# Antibody variants against a Sphingomonas OmpA family protein

A loop tryptophan stands out in the site on this target, an OmpA family protein from Sphingomonas. The binder is an antibody Fv.

Target sequence: MRLRYGLQAAMLMALVASTSGCSEKAAASSEQTAKPAPRKISLFHPRKKEQLPKPSPTAHLILLPDSAISVERGSTEEKLAAFLKSDRPAPNTFRFTGTEFAPWQTNPNPGTLRTMYAVAQILRAYPNSRVTLVGHTDNDGTPEQNLALSRARVQRMADLLIRSGIQERRITIDGRGMTQPIADNATPAGRAQNRRIELIVTAK

Starting binder: VH: QITLKESGPTLVKPTQTLTLTCTVSGFSLTKYLVHWIRQPPGKALEWLGVISPSGYTEYNAAFMSRLTITKDNSKNQVVLTMNNMDPVDTATYYCARQLYYRKTIDYWGQGTLVTVSS VL: DIQMTQSPSSLSASVGDRVTITCKASQDIWDSLAWYQQKPGKAPKLLIYDASKRQTGVPDRFSGSGYGTDFTFTISSLQPEDIATYFCQQSDRTPYTFGQGTKLEIK

Backbone model:
Amino acid sequence: MRLRYGLQAAMLMALVASTSGCSEKAAASSEQTAKPAPRKISLFHPRKKEQLPKPSPTAHLILLPDSAISVERGSTEEKLAAFLKSDRPAPNTFRFTGTEFAPWQTNPNPGTLRTMYAVAQILRAYPNSRVTLVGHTDNDGTPEQNLALSRARVQRMADLLIRSGIQERRITIDGRGMTQPIADNATPAGRAQNRRIELIVTAK
Amino acid sequence: QITLKESGPTLVKPTQTLTLTCTVSGFSLTKYLVHWIRQPPGKALEWLGVISPSGYTEYNAAFMSRLTITKDNSKNQVVLTMNNMDPVDTATYYCARQLYYRKTIDYWGQGTLVTVSS
Amino acid sequence: DIQMTQSPSSLSASVGDRVTITCKASQDIWDSLAWYQQKPGKAPKLLIYDASKRQTGVPDRFSGSGYGTDFTFTISSLQPEDIATYFCQQSDRTPYTFGQGTKLEIK
């Protein structure tokens, strides 16, 4: 699985920009290299008809070395920016929990897209930083299926960061499937918390 | 090998409740999602809902007030219940499975035509 | 809901012809698109998933391409057994939605 080589090896351009995921025996053997439509997803302009969302009334402006961005107070992306600005050493882990993914889905919802665009802008402002994206699932399905799903989710997020100008060599991905729950899988709210991405800043 | 087969009544009167059973073979309901999808005559397919390996459901909002999907893993059965049937609900009803870690429905049942008329 | 617009609604072609069918999504669905073949009285059969990946056992004359909103399904050299209705399906988000289908006939 090419995700395991995800250091700077993440399918640089010529490979599957979007086609991650472990094929099962039911999945075809004849893989084709997808050529993604260029520039369909960008940092601030995902699409012309999908105008960049207005800042939330509860958002506030934070300063980066090269820009300013609007983030929710107390958000994980605000804490990431504060950490990267500080002298505190790597590593440090930032958890993006909630309903960022629907159950069984690999594509991010609109809120997750906004968060990841903010993360991309923060990482661009701190070009020496390196990160590992770690994917997690709830316990619905099998361990093998959830491992594949978690890898596919963080590959999608890595692709978004790369398209937003983050160098591939700065990003590593890891899928942990359902092995590291942080909440009770017996409840809908607990399962939503377990469906999460962790961002580990591994170098500053 | 992998099969899904829909069974149940082919004729239902308006206001009655439809119950269809999807019997599966060659795979475990604990590992795959099963969808219900219908096709009204001459129209596009309509997704009704899905049940997950652990038994959690999601329904199309257009039908969710009338729709229940349940399953029995040991009997290899997924059951669709749809209340208050109307002639516009006349359609071929399919069950279909999804590879959990992919967004793809890979096997469909043959379908069963349900006619709703007085 | 994401609307899937498929064209053409019907198509007549000769054996050996290249056949092309398109689907357009009303919103970005990434590569979350599948193509199915359905013969009269039969279950739909998956041909292409993730926009471009061929399902196991599907002949290589069938292919798909696209990303975002515009998708194309191609039969490179039409065979007599390819007479069927073909339809696309998006799986980016629920409710899953389908193209209205393209009925393919041999001249």

Numbering is sequential along each chain. Binder residues are marked heavy or light, and all others are the target's. At the start, the heavy chain covers the tryptophan, W104, and the loop around D140, while the light chain meets N107, R47, R156 and R163. All structures and outcomes here are computed, not measured. Each step is compared with the baseline, the best design so far.

## 1. Heavy Y101P, light R54L

The binder is altered by heavy Y101P and light R54L, and its predicted grip tightens. In CDR-H3, heavy Y101 lies against Q145, A148 and L149 and hydrogen-bonds to the C22 backbone; proline keeps only A148. The pose shifts, heavy Y100 loses D140, and light 54 makes no lasting contact either way. The contacts do not explain the gain, though proline may stiffen the loop. Both swaps carry forward.

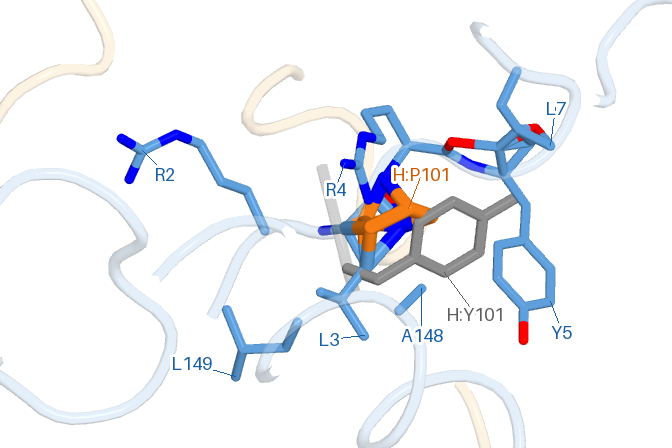
Heavy Y101P near A148 and L149, old binder overlaid on the new pose, with the old side chain gray, the new orange and target residues blue. The close-ups each come from a single predicted structure, whose polar contacts are dashed; the text goes by what most predictions agree on, which may be fewer bonds.

## 2. Heavy L33I, light Y96D

Swapped into the baseline, heavy L33I and light Y96D impair predicted binding. Heavy 33 still meets W104, but light 96 loses its faint touch on Q105. As the pose shifts, heavy Y56 trades D140 and R191 for P103, which may account for the loss. Neither swap is kept.

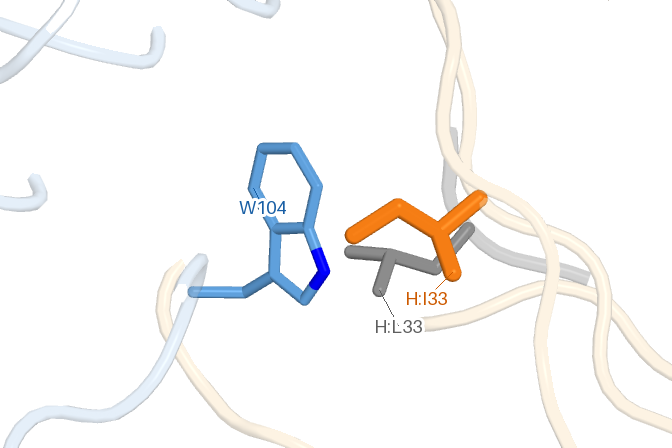
Heavy L33I beside W104, old binder overlaid on the new pose.

## 3. Heavy P101M, heavy K103L

Our model suggests that heavy P101M with heavy K103L greatly hinders recognition. Methionine keeps the A148 contact, while heavy 103 moves from T106 to Q105. These small changes hardly explain the drop; losing both proline and a charge may reshape CDR-H3. The baseline stands.

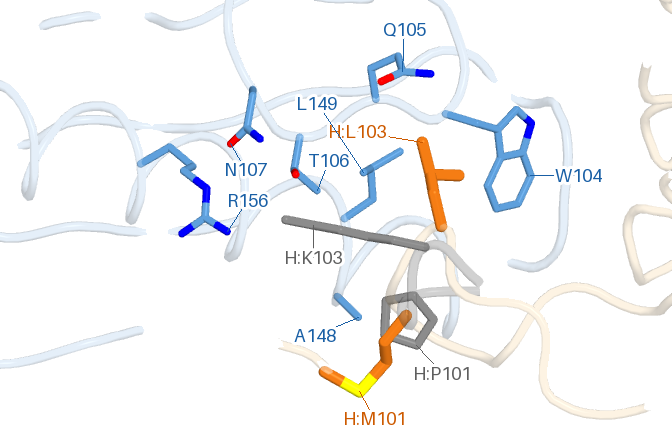
Heavy P101M and K103L with Q105, T106 and A148.

## 4. Heavy L33M, light D31W

Introduced together, heavy L33M and light D31W severely compromise predicted affinity. No reliable pose emerges. In the baseline, heavy L33 rests on W104 and light D31 forms a salt bridge with R156. Tryptophan cannot supply that charge, a plausible cost, though either swap could be responsible. Both are dropped.

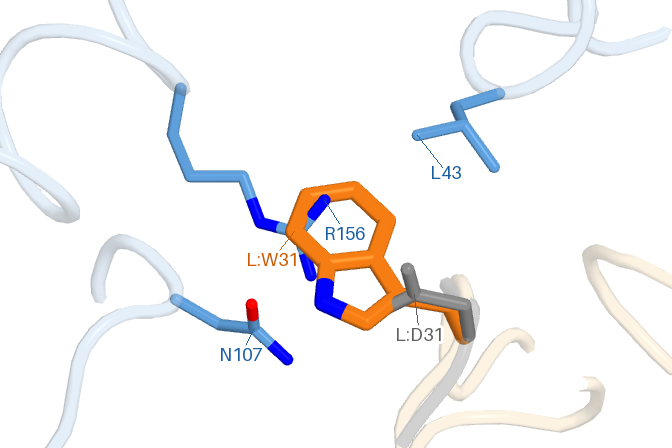
Light D31W near N107 and R156, overlaid on the baseline pose.

## 5. Heavy S52Y, heavy L99Y

Modelled binding for the heavy S52Y and L99Y variant seems far weaker than for the baseline. Heavy S52 touches W104 and hydrogen-bonds to D140, while heavy L99 grazes Q145. The variant cannot be placed with confidence, so the effect of each tyrosine is unresolved. The pair is set aside.

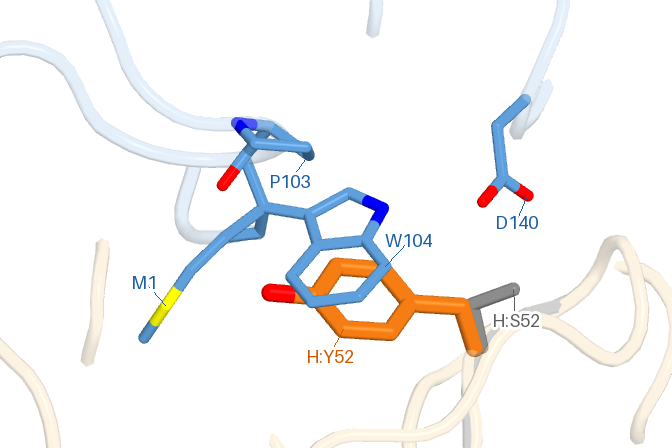
Heavy S52Y near P103, W104 and D140, overlaid on the baseline pose.

## 6. Heavy Y56Q, light I29S

Heavy Y56Q and light I29S on the binder: predicted binding is up. In CDR-H2, glutamine keeps tyrosine's hydrogen bond to R191 and leans on W104 instead of D140, so a slimmer polar side chain appears sufficient. Light 29 skims N107 as before. In the shifted pose, heavy Y100 gains L149 and light Y67 settles against R163. Both swaps join the baseline.

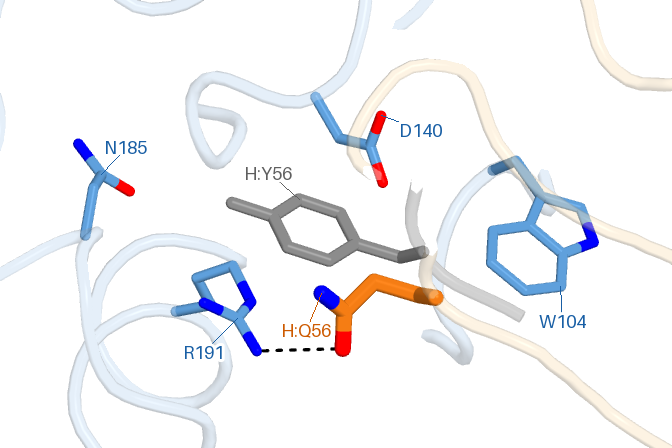
Heavy Y56Q among W104, D140 and R191.

## 7. Heavy Y100D, light W30F

The binder takes heavy Y100D and light W30F, and its computed grip loosens. Aspartate gives up the tyrosine's packing against W104, Q145 and L149. At light 30, phenylalanine holds R156 and L160 but loses N107 and P108. The binder sits differently, and lost aromatic surface is a likely cause. Neither swap stays.

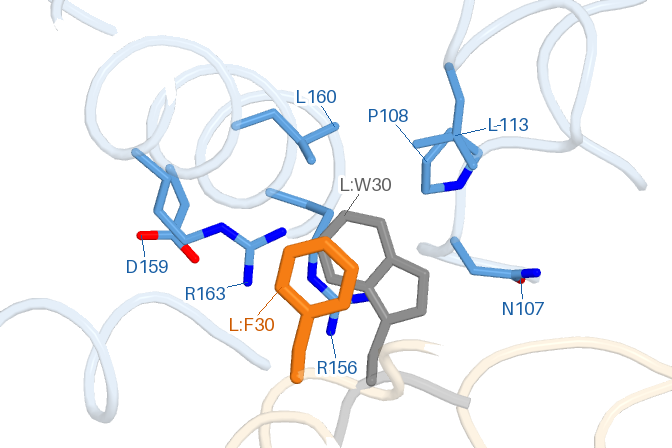
Light W30F with N107, P108, R156 and L160.

## 8. Heavy S54K, light S29I

Placed in the baseline, heavy S54K and the reversion light S29I weaken predicted binding. Lysine keeps the backbone hydrogen bond to D140 and reaches N139, but loses serine's side-chain bond. Light 29 still only brushes N107. Heavy K103 also moves away from T106 and R156, so the cost has no single clear source. Both are discarded.

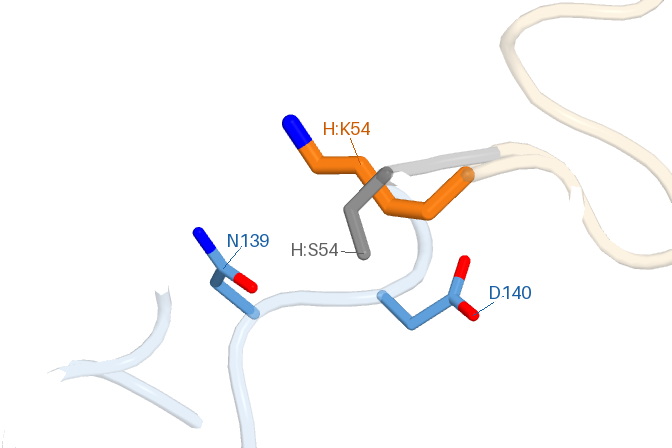
Heavy S54K beside N139 and D140.

## 9. Heavy P53H, light W30I

Our model suggests that heavy P53H with light W30I sharply hinders recognition. There is no dependable pose to inspect. Histidine may fit poorly where heavy P53 meets G141, and isoleucine probably cannot span light W30's patch of N107, P108, R156 and L160. The baseline is unchanged.

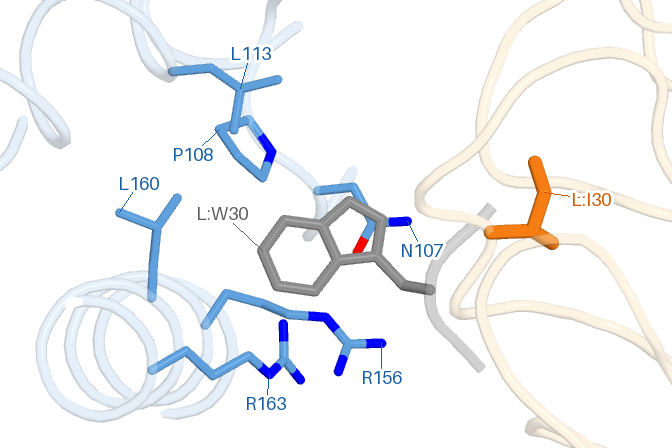
Light W30I near P108, R156 and L160, overlaid on the baseline pose.

## 10. Heavy P53A, light Y96W

Introduced into the binder, heavy P53A and light Y96W give a lower expected affinity. Alanine exchanges proline's G141 contact for a backbone hydrogen bond to D140. In CDR-L3, tryptophan loses the hydrogen bond that light Y96 makes to Q105 in this baseline. Either loss could matter, and neither swap is retained.

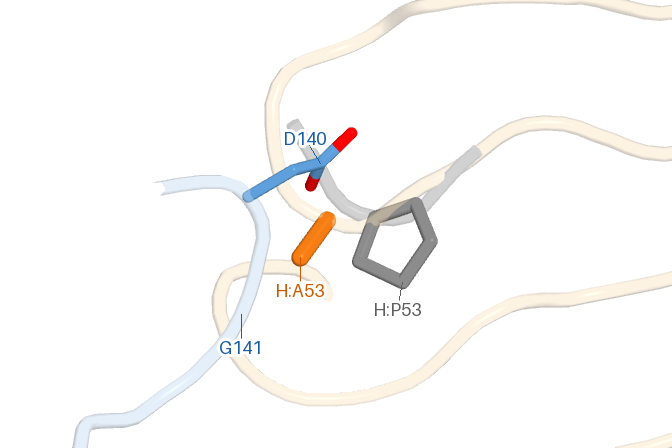
Heavy P53A beside D140 and G141.

## 11. Heavy K31D, heavy P53A

Predicted binding for the heavy K31D and P53A variant seems far below the baseline's. Despite its reversed charge, heavy 31 keeps its T142 contact and backbone bond to Q145. Alanine again trades G141 for D140. The repeated drop suggests that proline helps shape CDR-H2, although no variant isolates it. The baseline holds.

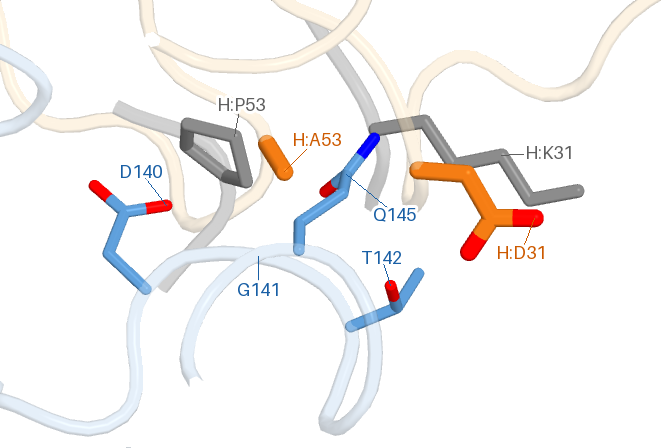
Heavy K31D and P53A with D140, G141, T142 and Q145.

## 12. Heavy K31D, heavy S54K

Heavy K31D and S54K on the binder: computed binding is about flat. Heavy 31 retains T142 and Q145, while heavy 54 again gains N139 and loses its side-chain bond to D140. That bond thus looks dispensable in this pairing, and suspicion for step 11 leans toward heavy P53A. The swaps are not adopted.

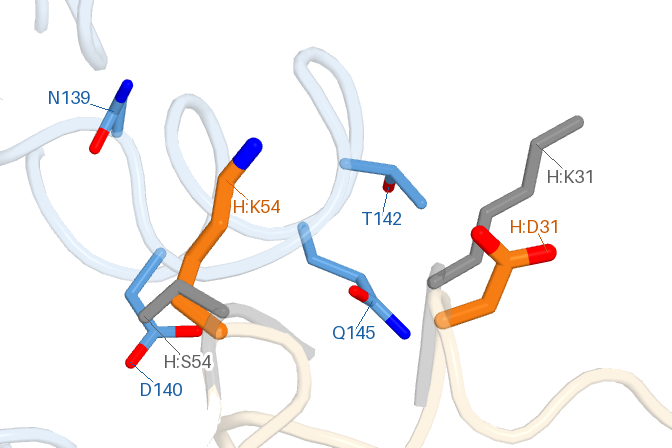
Heavy S54K and K31D with N139, D140, T142 and Q145.

## 13. Heavy L33I, heavy Y100R

The binder is altered by heavy L33I and Y100R, and its predicted grip loosens greatly. No trustworthy pose results. Both original residues press against W104, and heavy Y100 also covers Q145 and L149. A charge may suit this largely nonpolar patch poorly, as in step 7, but isoleucine could contribute too. Both are dropped.

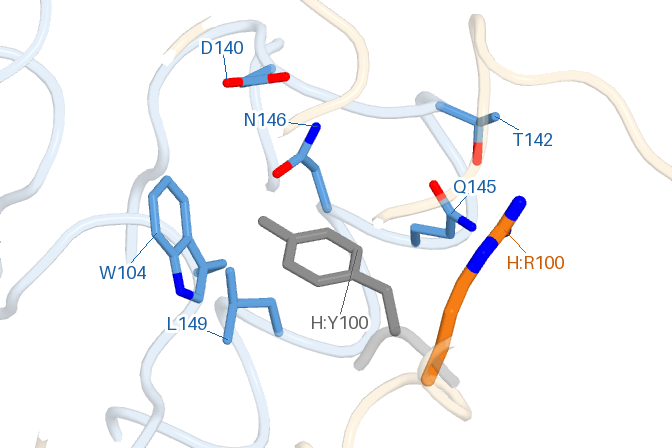
Heavy Y100R near W104, Q145 and L149, overlaid on the baseline pose.

## 14. Light D31Q, light K53R

Swapped into the baseline, light D31Q and K53R strongly impair modelled binding. Neutral glutamine loses the R156 salt bridge, and the binder adopts another pose. Light 53 makes no stable contact before or after, so the missing charge pair is the likelier cause. Neither carries forward.

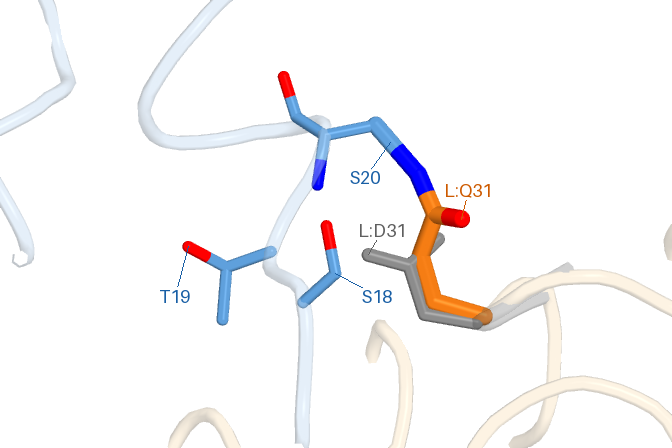
Light D31Q with S18, T19 and S20, old binder overlaid on the new pose.

## 15. Light S32V, light S91F

Our model suggests that light S32V with light S91F hinders recognition. Valine lacks the hydroxyl that bonds to N107, and phenylalanine loses serine's marginal contact with Q105. Heavy K103 also leaves T106. Small polar residues may suit this polar loop better, and both serines stay.

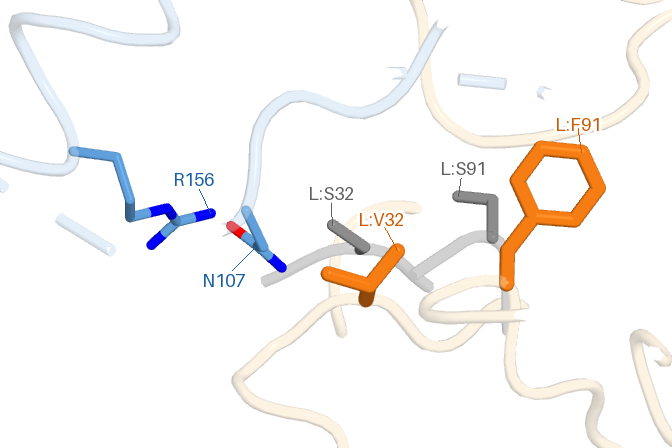
Light S32V and S91F with N107 and R156.

## 16. Heavy Y32A, heavy S52Y

Introduced together, heavy Y32A and S52Y improve predicted affinity. Alanine gives up only a glancing contact with Q145. In a different pose, heavy 52 loses its D140 hydrogen bond but lies against P103 as well as W104, plausibly a favorable meeting of rings. Heavy S52Y also appears in step 5, so the accompanying swap seems to matter. Both swaps are kept.

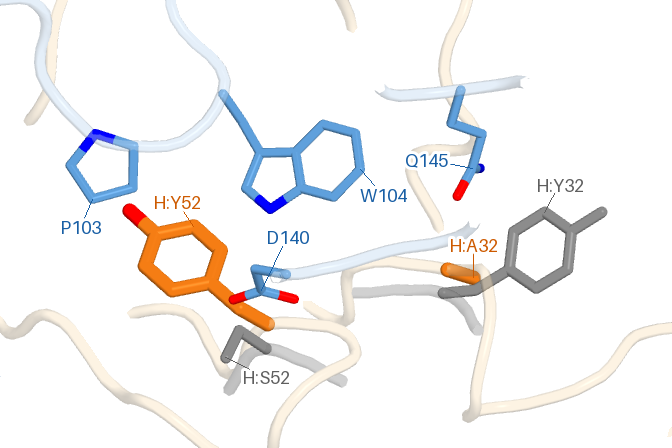
Heavy S52Y and Y32A with P103, W104, D140 and Q145.

## The best design and what the target wants

The step 16 design ranks highest, with predicted binding far above the start and a confidently modelled interface. It carries heavy Y32A, S52Y, Y56Q and Y101P, plus light I29S and R54L.

Final binder: VH: QITLKESGPTLVKPTQTLTLTCTVSGFSLTKALVHWIRQPPGKALEWLGVIYPSGQTEYNAAFMSRLTITKDNSKNQVVLTMNNMDPVDTATYYCARQLYPRKTIDYWGQGTLVTVSS VL: DIQMTQSPSSLSASVGDRVTITCKASQDSWDSLAWYQQKPGKAPKLLIYDASKLQTGVPDRFSGSGYGTDFTFTISSLQPEDIATYFCQQSDRTPYTFGQGTKLEIK

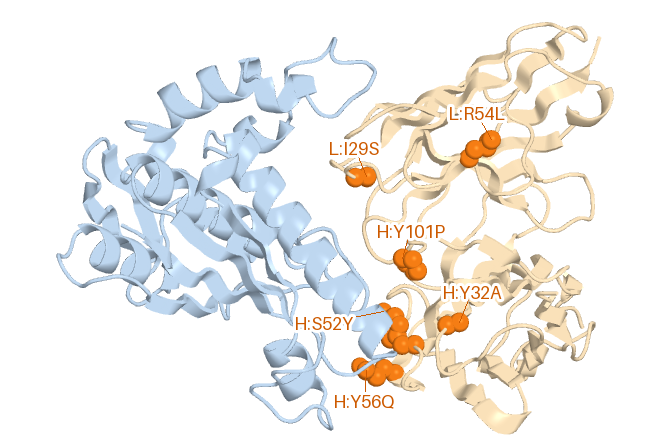
The final complex, target pale blue and binder pale orange, with side chains that differ from the start as orange spheres.

The predictions favor nonpolar and aromatic side chains around W104: heavy L33, Y52, P53 and Y100, the last also covering A148 and L149. Beside them, they favor hydrogen-bonding residues, heavy S54 for D140 and heavy Q56 for R191, and proline at heavy 101. Heavy 31 keeps its backbone bond to Q145 with either charge.

On the light chain, they favor a broad ring at light 30 and an acid at light 31 facing R156. Light D28 pairs with R47, light Y67 bonds to R163, and polar light S32 and D92 hold N107.

Because swaps come in pairs, each preference is an inference. With that limit, the predictions argue against charging heavy 100, replacing heavy P53, shrinking light W30, neutralizing light D31 or removing the hydroxyl from light S32.